# Tuning an antibody Fv against streptococcal PTS transporter subunit EIIB

The target was PTS transporter subunit EIIB from Streptococcus.

Target sequence: MASNTEIAKQVINAIGGASNVRSVAHCATRLRVMVKDETVIDKNTVENIEKVQGAFFNSGQYQIIFGTGTVNKIYDEVVAQGLTTTSNSDQKAAAATQGTAYQRAIRTF

Starting Fv, with VH and VL each numbered sequentially: VH: EVQLVESGGGLVQPGGSLRLSCAASGFTFSDSSMHWVRQAPGKGLEWVAYILIDAGVTSYADSVKGRFTISADTSKNTAYLQMNSLRAEDTAVYYCARDDLSLGGAIPYWGQGTLVTVSS VL: DIQMTQSPSSLSASVGDRVTITCRASQSINDRLAWYQQKPGKAPKLLIYSASSLQSGVPSRFSGSRSGTDFTLTISSLQPEDFATYYCQQERGFTSTFGQGTKVEIK

Predicted complex (target, then binder):
């Protein structure tokens, strides 16, 4: 049985390391991660991490399903490892504006 | 109290279509993931489809891919299974079911089932 | 797809017997396996989740265990109400697979 600390480290490594993470949030059942480069995420490794019940992209977030209770423990370990954290609503807002800012930059020139 | 009530089963000809409904109550529907599981007469359980409702993530058994579609309407607290290009081997009782992530994703909640018969 | 091979397909037993049913997964599923009981005309009932955890309201004579990809459901002392069909089920990612079932009949 891997500890929650070890599970959190495995997640961070599989999503490209702490340097690839913009922010971390959670909802009642899922850890939600906004990353710098989505192509670096090792999706098969994430889905095989102990206590991970599934993972997917939605709304600009990579969402990892841990379930009620477990997600809080994993989130606490992510916080303990020093990653930038935010609320789910603020993370969704940041994800939505990221594409818009890129498209505005292209159009200006 | 969690309740799941299937409806929409019946007799249909091969190649036909049918839509099953699963009316849900007693839990926050939009936060849930739902399954359809079928059982042919005298046979075992066969998982059919999955939906994570708030995200719209879906997945299907190989035997139904391209023919069946799971969906949900949060305004009606109802999940659906649209079944197209039906075959005789699709004859079964169809259960809707709700998993529980606090139980590792196991399925403690089941409806009563609705019978679909595909026959000429 | 992950295949679940359940054995035996049926067995005969007497009240008081110890009953053992096995499932083997075709690849690692960690502890993501559940056991269900089903009686004729009824929906399945969850017995065991996460390989070895007893669902609320289920008698303690039911237990589950795991060794690698081999999973076991044990009924320590069979009761009259335990004559039923039992299924294992894996859930990994967004897919699921049931074993073919084991019918437990009265001897």
């Amino acid at each position: 049985m891997a500890s929650n600390t070890e599970i959190a480290k495995q997640v961070i490594n599989a999503i490209g390391g702490a340097s690839n993470v913009r922010s971390v949030a959670h909802c009642a059942t899922r850890l939600r991660v906004m990353v710098k480069d989505e192509t670096v995420i090792d999706k098969n490794t994430v889905e095989n991490i102990e206590k991970v019940q599934g993972a997917f992209f939605n709304s600009g977030q990579y969402q990892i399903i841990f379930g009620t209770g477990t997600v809080n423990k994993i989130y606490d370990e992510v916080v303990a490892q020093g990653l930038t954290t935010t609320s789910n609503s603020d993370q969704k807002a940041a994800a939505a504006t990221q594409g818009t800012a890129y498209q505005r930059a292209i159009r200006t020139f | 109290e969690v309740q799941l009530v299937e409806s929409g089963g019946g007799l249909v000809q091969p190649g036909g279509s049918l839509r099953l409904s699963c009316a849900a109550s007693g839990f926050t529907f939009s936060d849930s993931s739902m399954h359809w599981v079928r059982q042919a007469p005298g046979k075992g359980l066969e998982w059919v489809a999955y939906i994570l409702i708030d995200a719209g993530v879906t997945s299907y058994a190989d035997s139904v891919k391209g023919r069946f579609t799971i969906s949900a309407d949060t305004s009606k607290n109802t999940a659906y299974l649209q079944m197209n290009s039906l075959r005789a081997e699709d004859t079964a009782v169809y259960y809707c079911a709700r998993d529980d992530l606090s139980l590792g994703g196991a399925i403690p909640y089941w409806g009563q089932g609705t019978l679909v018969t595909v026959s000429s | 797809d992950i295949q679940m091979t359940q054995s035996p397909s049926s067995l005969s037993a007497s009240v008081g017997d110890r009953v053992t049913i096995t499932c083997r997964a075709s690849q690692s599923i960690n502890d993501r396996l559940a056991w269900y009981q089903q009686k004729p005309g009824k929906a399945p009932k969850l017995l065991i989740y996460s390989a070895s955890s007893l669902q609320s309201g289920v008698p303690s004579r039911f237990s589950g265990s795991r060794s690698g990809t081999d999973f076991t459901l044990t009924i320590s002392s069979l009761q009259p109400e335990d004559f039923a069909t039992y299924y294992c089920q894996q859930e990994r990612g967004f897919t699921s697979t049931f074993g073919q079932g084991t019918k437990v009949e009265i001897k």

All structures and outcomes here were computed rather than measured, so real binding may differ.

## 1. VH Asp54→Asn

The binder bearing VH Asp54→Asn was predicted to stick to the target less well than the starting design. In CDR-H2, Asp54 had formed a salt bridge with target Arg30, whereas the mutant could not be placed reliably. Asparagine is similar in size but neutral, which suggested that the charge mattered.

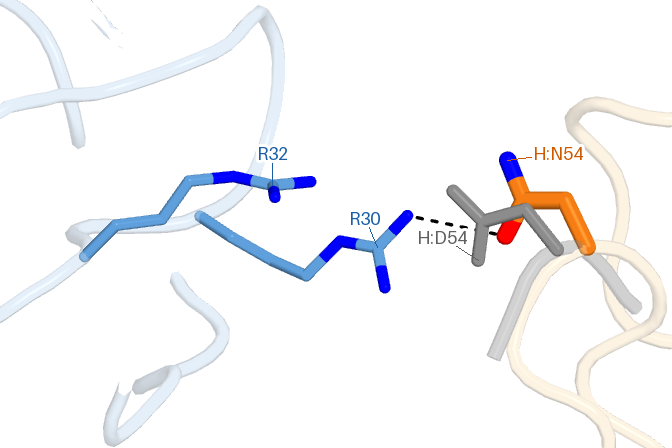
VH Asp54→Asn beside target Arg30 and Arg32, with the old side chain gray, the new one orange and target residues blue. Here and below, any dashes link polar atoms that lie close in one sampled model; the text goes by what most predictions agree on, which may be fewer bonds.

## 2. VL Phe94→Met

Predicted affinity for the VL Phe94→Met mutant stayed about the same, so the starting design remained the current lead. The CDR-L3 phenylalanine had rested against target Gly54, Ala55, Phe56 and Ile65. Methionine kept the Phe56 and Ile65 contacts, suggesting that a hydrophobic side chain could serve here without a ring.

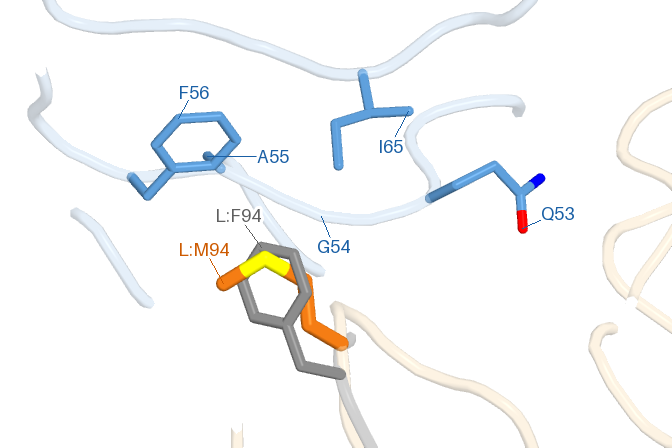
VL Phe94→Met with target Gly54, Ala55, Phe56 and Ile65.

## 3. VH Gly104→Asn

Given VH Gly104→Asn, the binder was expected to bind better, and it became the current lead. The CDR-H3 glycine had grazed target Gln53, and asparagine brushed both that residue and target Lys51. Elsewhere, VL Asp31 came near the similarly charged target Glu50. These contacts did not readily explain the gain.

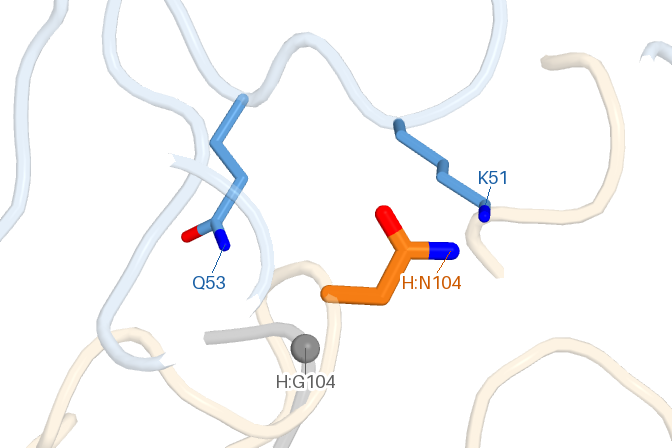
VH Gly104→Asn near target Lys51 and Gln53.

## 4. VH Thr28→Asn

The VH Thr28→Asn mutant bound about as well as the current lead in the prediction, and was not kept. Neither side chain at this CDR-H1 position made a consistent contact with the target.

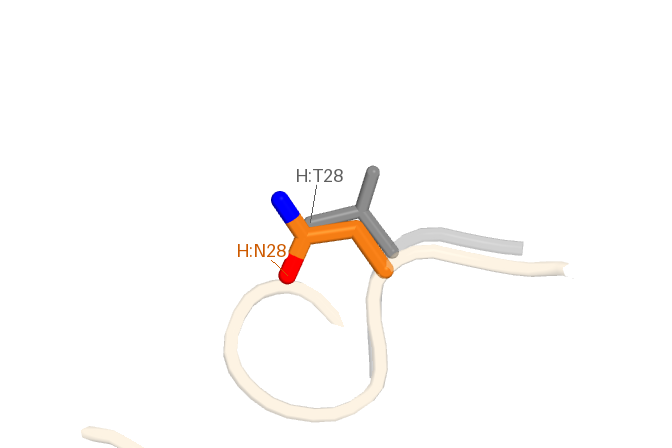
VH Thr28→Asn, with no target residue close enough to draw.

## 5. VH Asp31→Glu

The binder bearing VH Asp31→Glu was predicted to hold the target far more weakly than the current lead. In CDR-H1, Asp31 had only skimmed target Ala28 and Thr29, yet the mutant had no dependable binding position. Such light contacts did not explain why a longer acid cost so much.

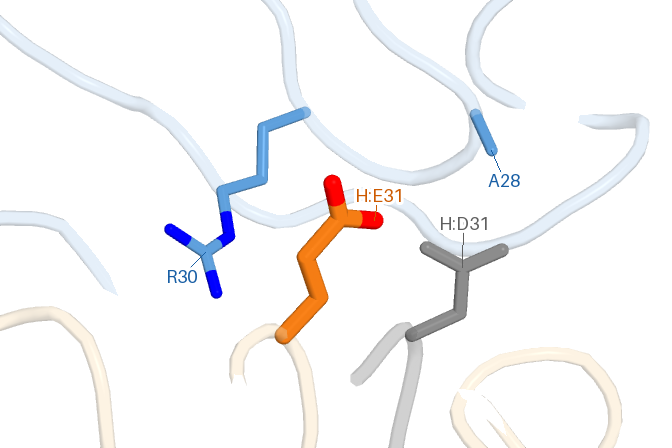
VH Asp31→Glu near target Ala28 and Arg30.

## 6. VH Asp31→Trp / VL Asn30→Thr / VL Arg32→Thr

Predicted affinity for VH Asp31→Trp / VL Asn30→Thr / VL Arg32→Thr fell sharply. In CDR-L1, Asn30 had hydrogen-bonded to the backbone of target Asn48, and VL Arg32 to that of target Val52 and Gln53. The mutant's placement was uncertain. Short threonines might not have reached those partners, but the bulky VH tryptophan could also have been responsible.

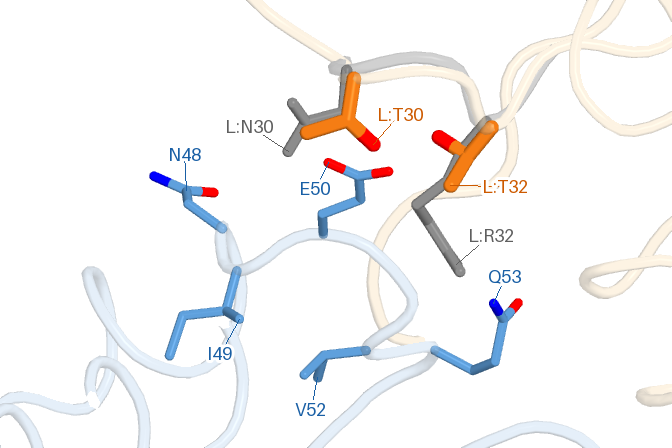
VL Asn30→Thr / VL Arg32→Thr with target Asn48, Val52 and Gln53.

## 7. VH Ile53→Pro / VH Asn104→Leu / VL Arg32→Tyr

Given VH Ile53→Pro / VH Asn104→Leu / VL Arg32→Tyr, the binder was expected to bind far worse. No trustworthy arrangement emerged. VH Ile53 had made no lasting target contact, though proline might have distorted CDR-H2. Leucine removed a polar group near target Lys51 and Gln53, and tyrosine replaced the arginine that had bonded to the target backbone. The effects could not be separated.

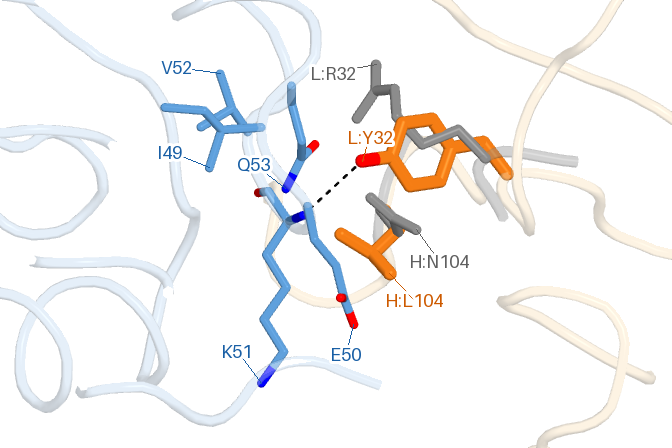
VL Arg32→Tyr / VH Asn104→Leu beside target Ile49 through Gln53.

## 8. VH Asp31→Phe / VH Leu52→Gly / VH Val57→Leu

The VH Asp31→Phe / VH Leu52→Gly / VH Val57→Leu mutant bound far worse in the model. In CDR-H2, Leu52 and Val57 had both pressed against target Phe56, with Leu52 also meeting target Arg30. Glycine may have hollowed out that patch, but the new geometry was unresolved, and either larger substitution could have contributed.

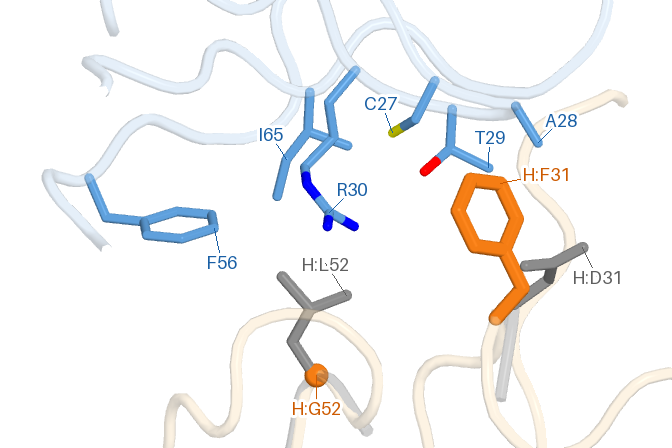
VH Asp31→Phe / VH Leu52→Gly laid onto the earlier design's pose, near target Ala28, Arg30 and Phe56.

## 9. VH Leu52→Met / VH Asp54→Glu / VH Ala55→Val

The binder bearing VH Leu52→Met / VH Asp54→Glu / VH Ala55→Val was predicted to stick far less well. VH Leu52 and Ala55 had lain against target Phe56, while VH Asp54 paired with target Arg30. The substitutions preserved chemical character, yet the mutant found no convincing fit, hinting that CDR-H2 depended on shape too.

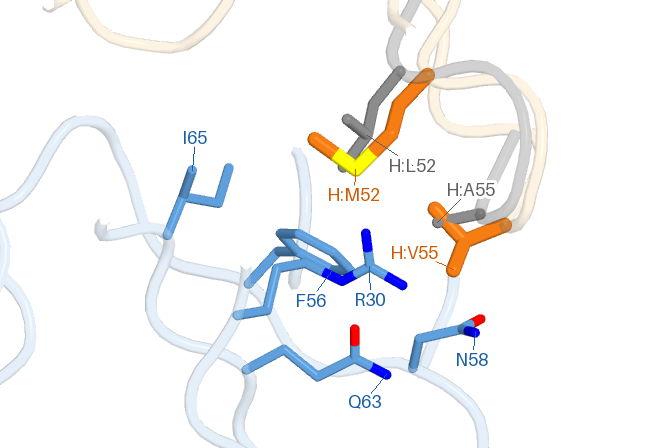
VH Leu52→Met / VH Ala55→Val with target Arg30, Phe56 and Asn58.

## 10. VL Arg92→Glu

Predicted affinity for the VL Arg92→Glu mutant dropped steeply. The CDR-L3 arginine had hydrogen-bonded to Asn44 and Asn48 on a target helix, and the mutant could not be positioned with confidence. Glutamate is shorter, oppositely charged and unable to replace arginine as a hydrogen-bond donor, any of which might have mattered.

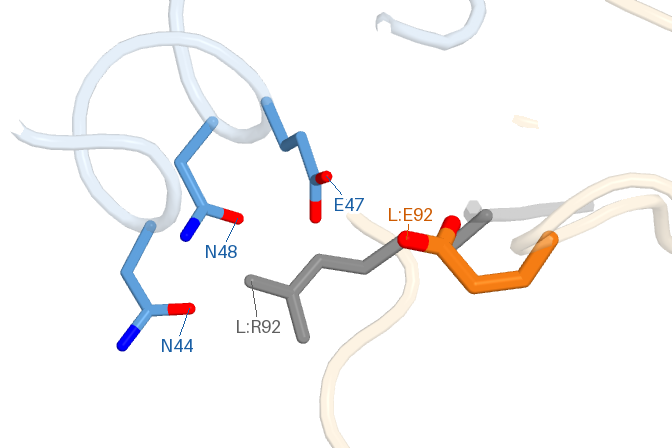
VL Arg92→Glu beside target Asn44, Glu47 and Asn48.

## 11. VL Arg32→His

Given VL Arg32→His, the binder was expected to bind much more weakly. Arginine had lain along target Gln53 and bonded to the backbone there and at target Val52, whereas histidine's contacts could not be established. Like threonine and tyrosine, histidine lacks arginine's flexible reach and donor-rich tip, which this site seemed to need.

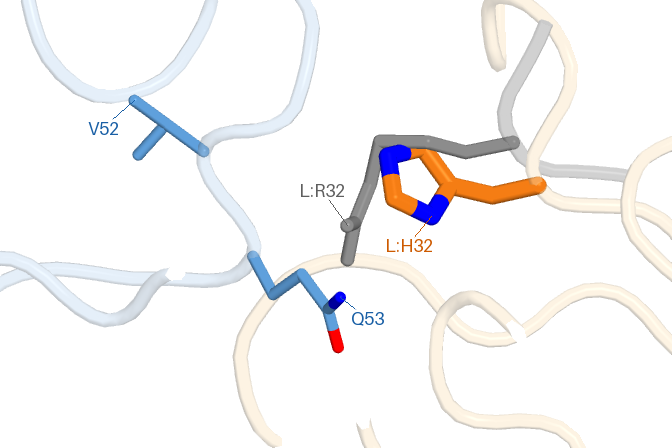
VL Arg32→His with target Val52 and Gln53.

## 12. VL Phe94→Tyr

The VL Phe94→Tyr mutant bound far worse, according to the prediction. Phenylalanine had covered the nonpolar patch around target Phe56 and Ile65, while tyrosine yielded no reliable complex. Since methionine had been tolerated, the added hydroxyl may have been too polar or too crowded there.

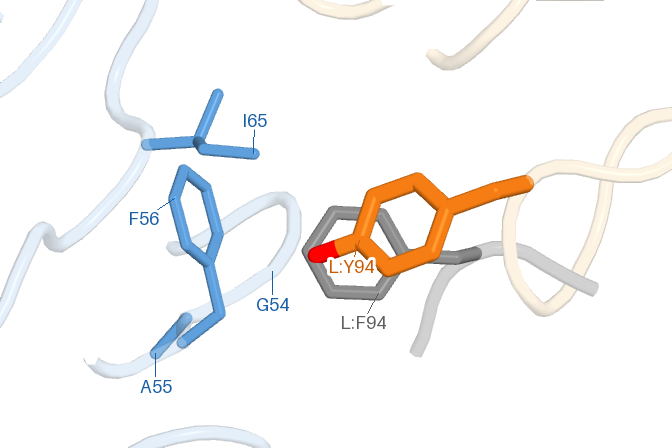
VL Phe94→Tyr with target Gly54, Ala55, Phe56 and Ile65.

## 13. VL Glu91→Trp

The binder bearing VL Glu91→Trp was predicted to stick better than the current lead, and replaced it. The CDR-L3 glutamate had scarcely reached target Gln53. Tryptophan, with its broad ring and NH donor, lay against that residue and hydrogen-bonded to its backbone, plausibly explaining the gain. VL Asn30 also gained contact with target Glu50, and VL Arg32 bonded to the backbone of target Ile49.

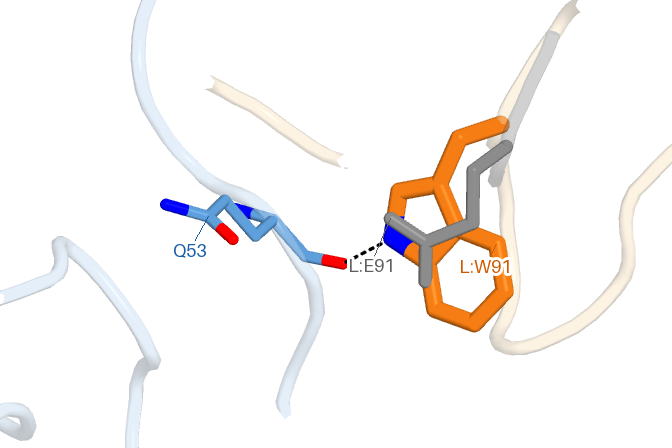
VL Glu91→Trp beside target Gln53.

## 14. VH Thr28→Asn / VH Asp31→Ile / VL Phe94→Leu

Predicted affinity for VH Thr28→Asn / VH Asp31→Ile / VL Phe94→Leu went up, and all three substitutions joined the current lead. VH Ile31 settled against target Ala28, where aspartate had only brushed target Thr29. VL Leu94 retained just the target Phe56 contact, and VH Asn28 still had no steady partner.

Elsewhere, VH Leu101 gained contact with target Ile65, and VH Asn104 made a backbone hydrogen bond to target Gln53. VL Asp31 no longer sat near target Glu50, though VL Asn30 and Trp91 lost some packing. New nonpolar contact and less repulsion may have helped, but no single substitution could be credited.

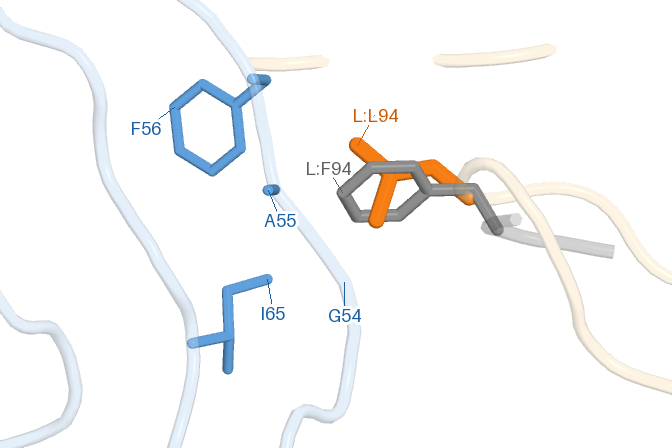
VL Phe94→Leu with target Gly54, Ala55, Phe56 and Ile65.

## 15. VH Ile31→Thr / VH Asn104→Asp / VH Gly105→Ile

Given VH Ile31→Thr / VH Asn104→Asp / VH Gly105→Ile, the binder was expected to bind far worse. Threonine lost the contact with target Ala28, and aspartate lost the hydrogen bonds to target Gln53. VL Arg92 also let go of target Asn48, and VL Asp31 again approached target Glu50. These changes apparently outweighed new contacts, including VH Ile105 against target Gln53 and a bond from VL Ser28 to target Asn48.

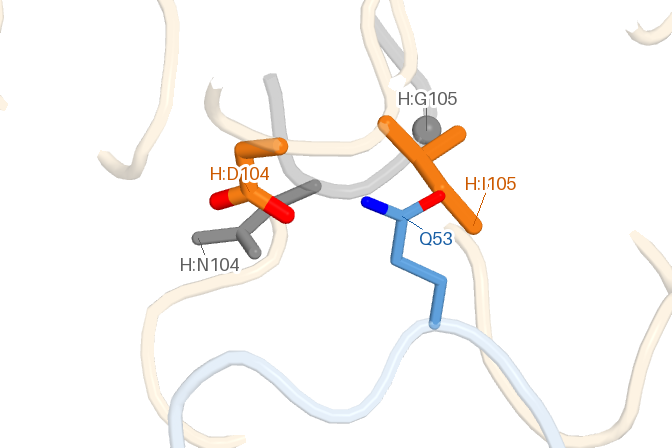
VH Asn104→Asp / VH Gly105→Ile near target Gln53, with the old binder laid onto the new pose.

## 16. VH Asp54→Glu / VH Ser102→Thr / VL Leu94→Phe

The VH Asp54→Glu / VH Ser102→Thr / VL Leu94→Phe mutant bound far worse in the model. Glutamate kept the salt bridge to target Arg30, the CDR-H3 threonine grazed target Gln53 as serine had, and phenylalanine regained its broader contacts. VH Leu52 lost contact with target Arg30, but that hardly explained so large a drop.

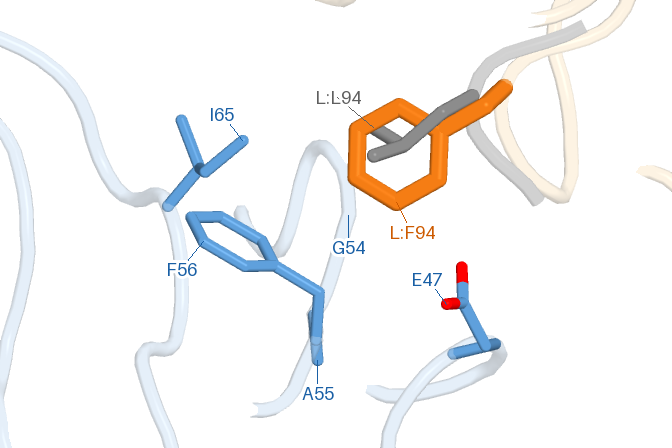
VL Leu94→Phe with target Glu47, Gly54, Ala55, Phe56 and Ile65.

## What this target wants from a binder

Mutant 14 was the best overall, with far better predicted binding than the start and a confidently modelled interface. It carried VH Thr28→Asn / VH Asp31→Ile / VH Gly104→Asn / VL Glu91→Trp / VL Phe94→Leu.

Final Fv: VH: EVQLVESGGGLVQPGGSLRLSCAASGFNFSISSMHWVRQAPGKGLEWVAYILIDAGVTSYADSVKGRFTISADTSKNTAYLQMNSLRAEDTAVYYCARDDLSLNGAIPYWGQGTLVTVSS VL: DIQMTQSPSSLSASVGDRVTITCRASQSINDRLAWYQQKPGKAPKLLIYSASSLQSGVPSRFSGSRSGTDFTLTISSLQPEDFATYYCQQWRGLTSTFGQGTKVEIK

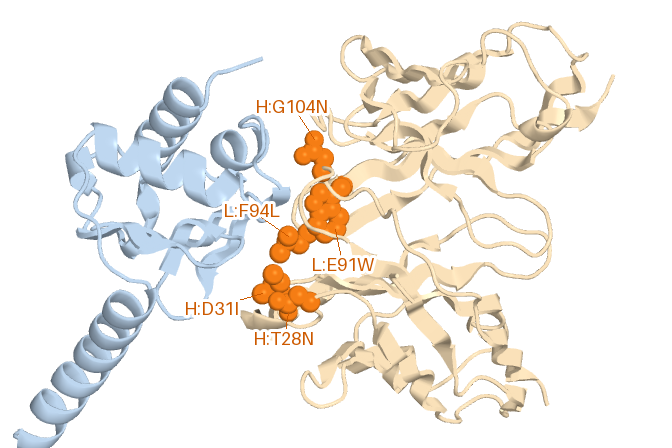
The final complex, with the target pale blue, the binder pale orange and side chains that differ from the start as orange spheres.

The predictions favored nonpolar cover for target Phe56 from VH Leu52, Ala55 and Val57 and from VL position 94, which accommodated phenylalanine, methionine or leucine. VH Leu101 extended that cover to target Thr29 and Ile65, and VH Ile31 to target Ala28.

They also favored specific polar partners: VH Asp54 for target Arg30, VL Arg92 for the helix at target Asn44 and Asn48, and VL Arg32 for the backbone around target Val52. VH Asn104 and VL Trp91 each helped when introduced alone, and both ended up hydrogen-bonded to target Gln53.

The predictions argued against neutralizing VH Asp54, replacing either of those VL arginines, or placing tyrosine at VL 94 or glutamate at VH 31. Even conservative changes to CDR-H2 fared poorly in combination, so preserving charge or hydrophobicity was no guarantee of preserving the modelled fit.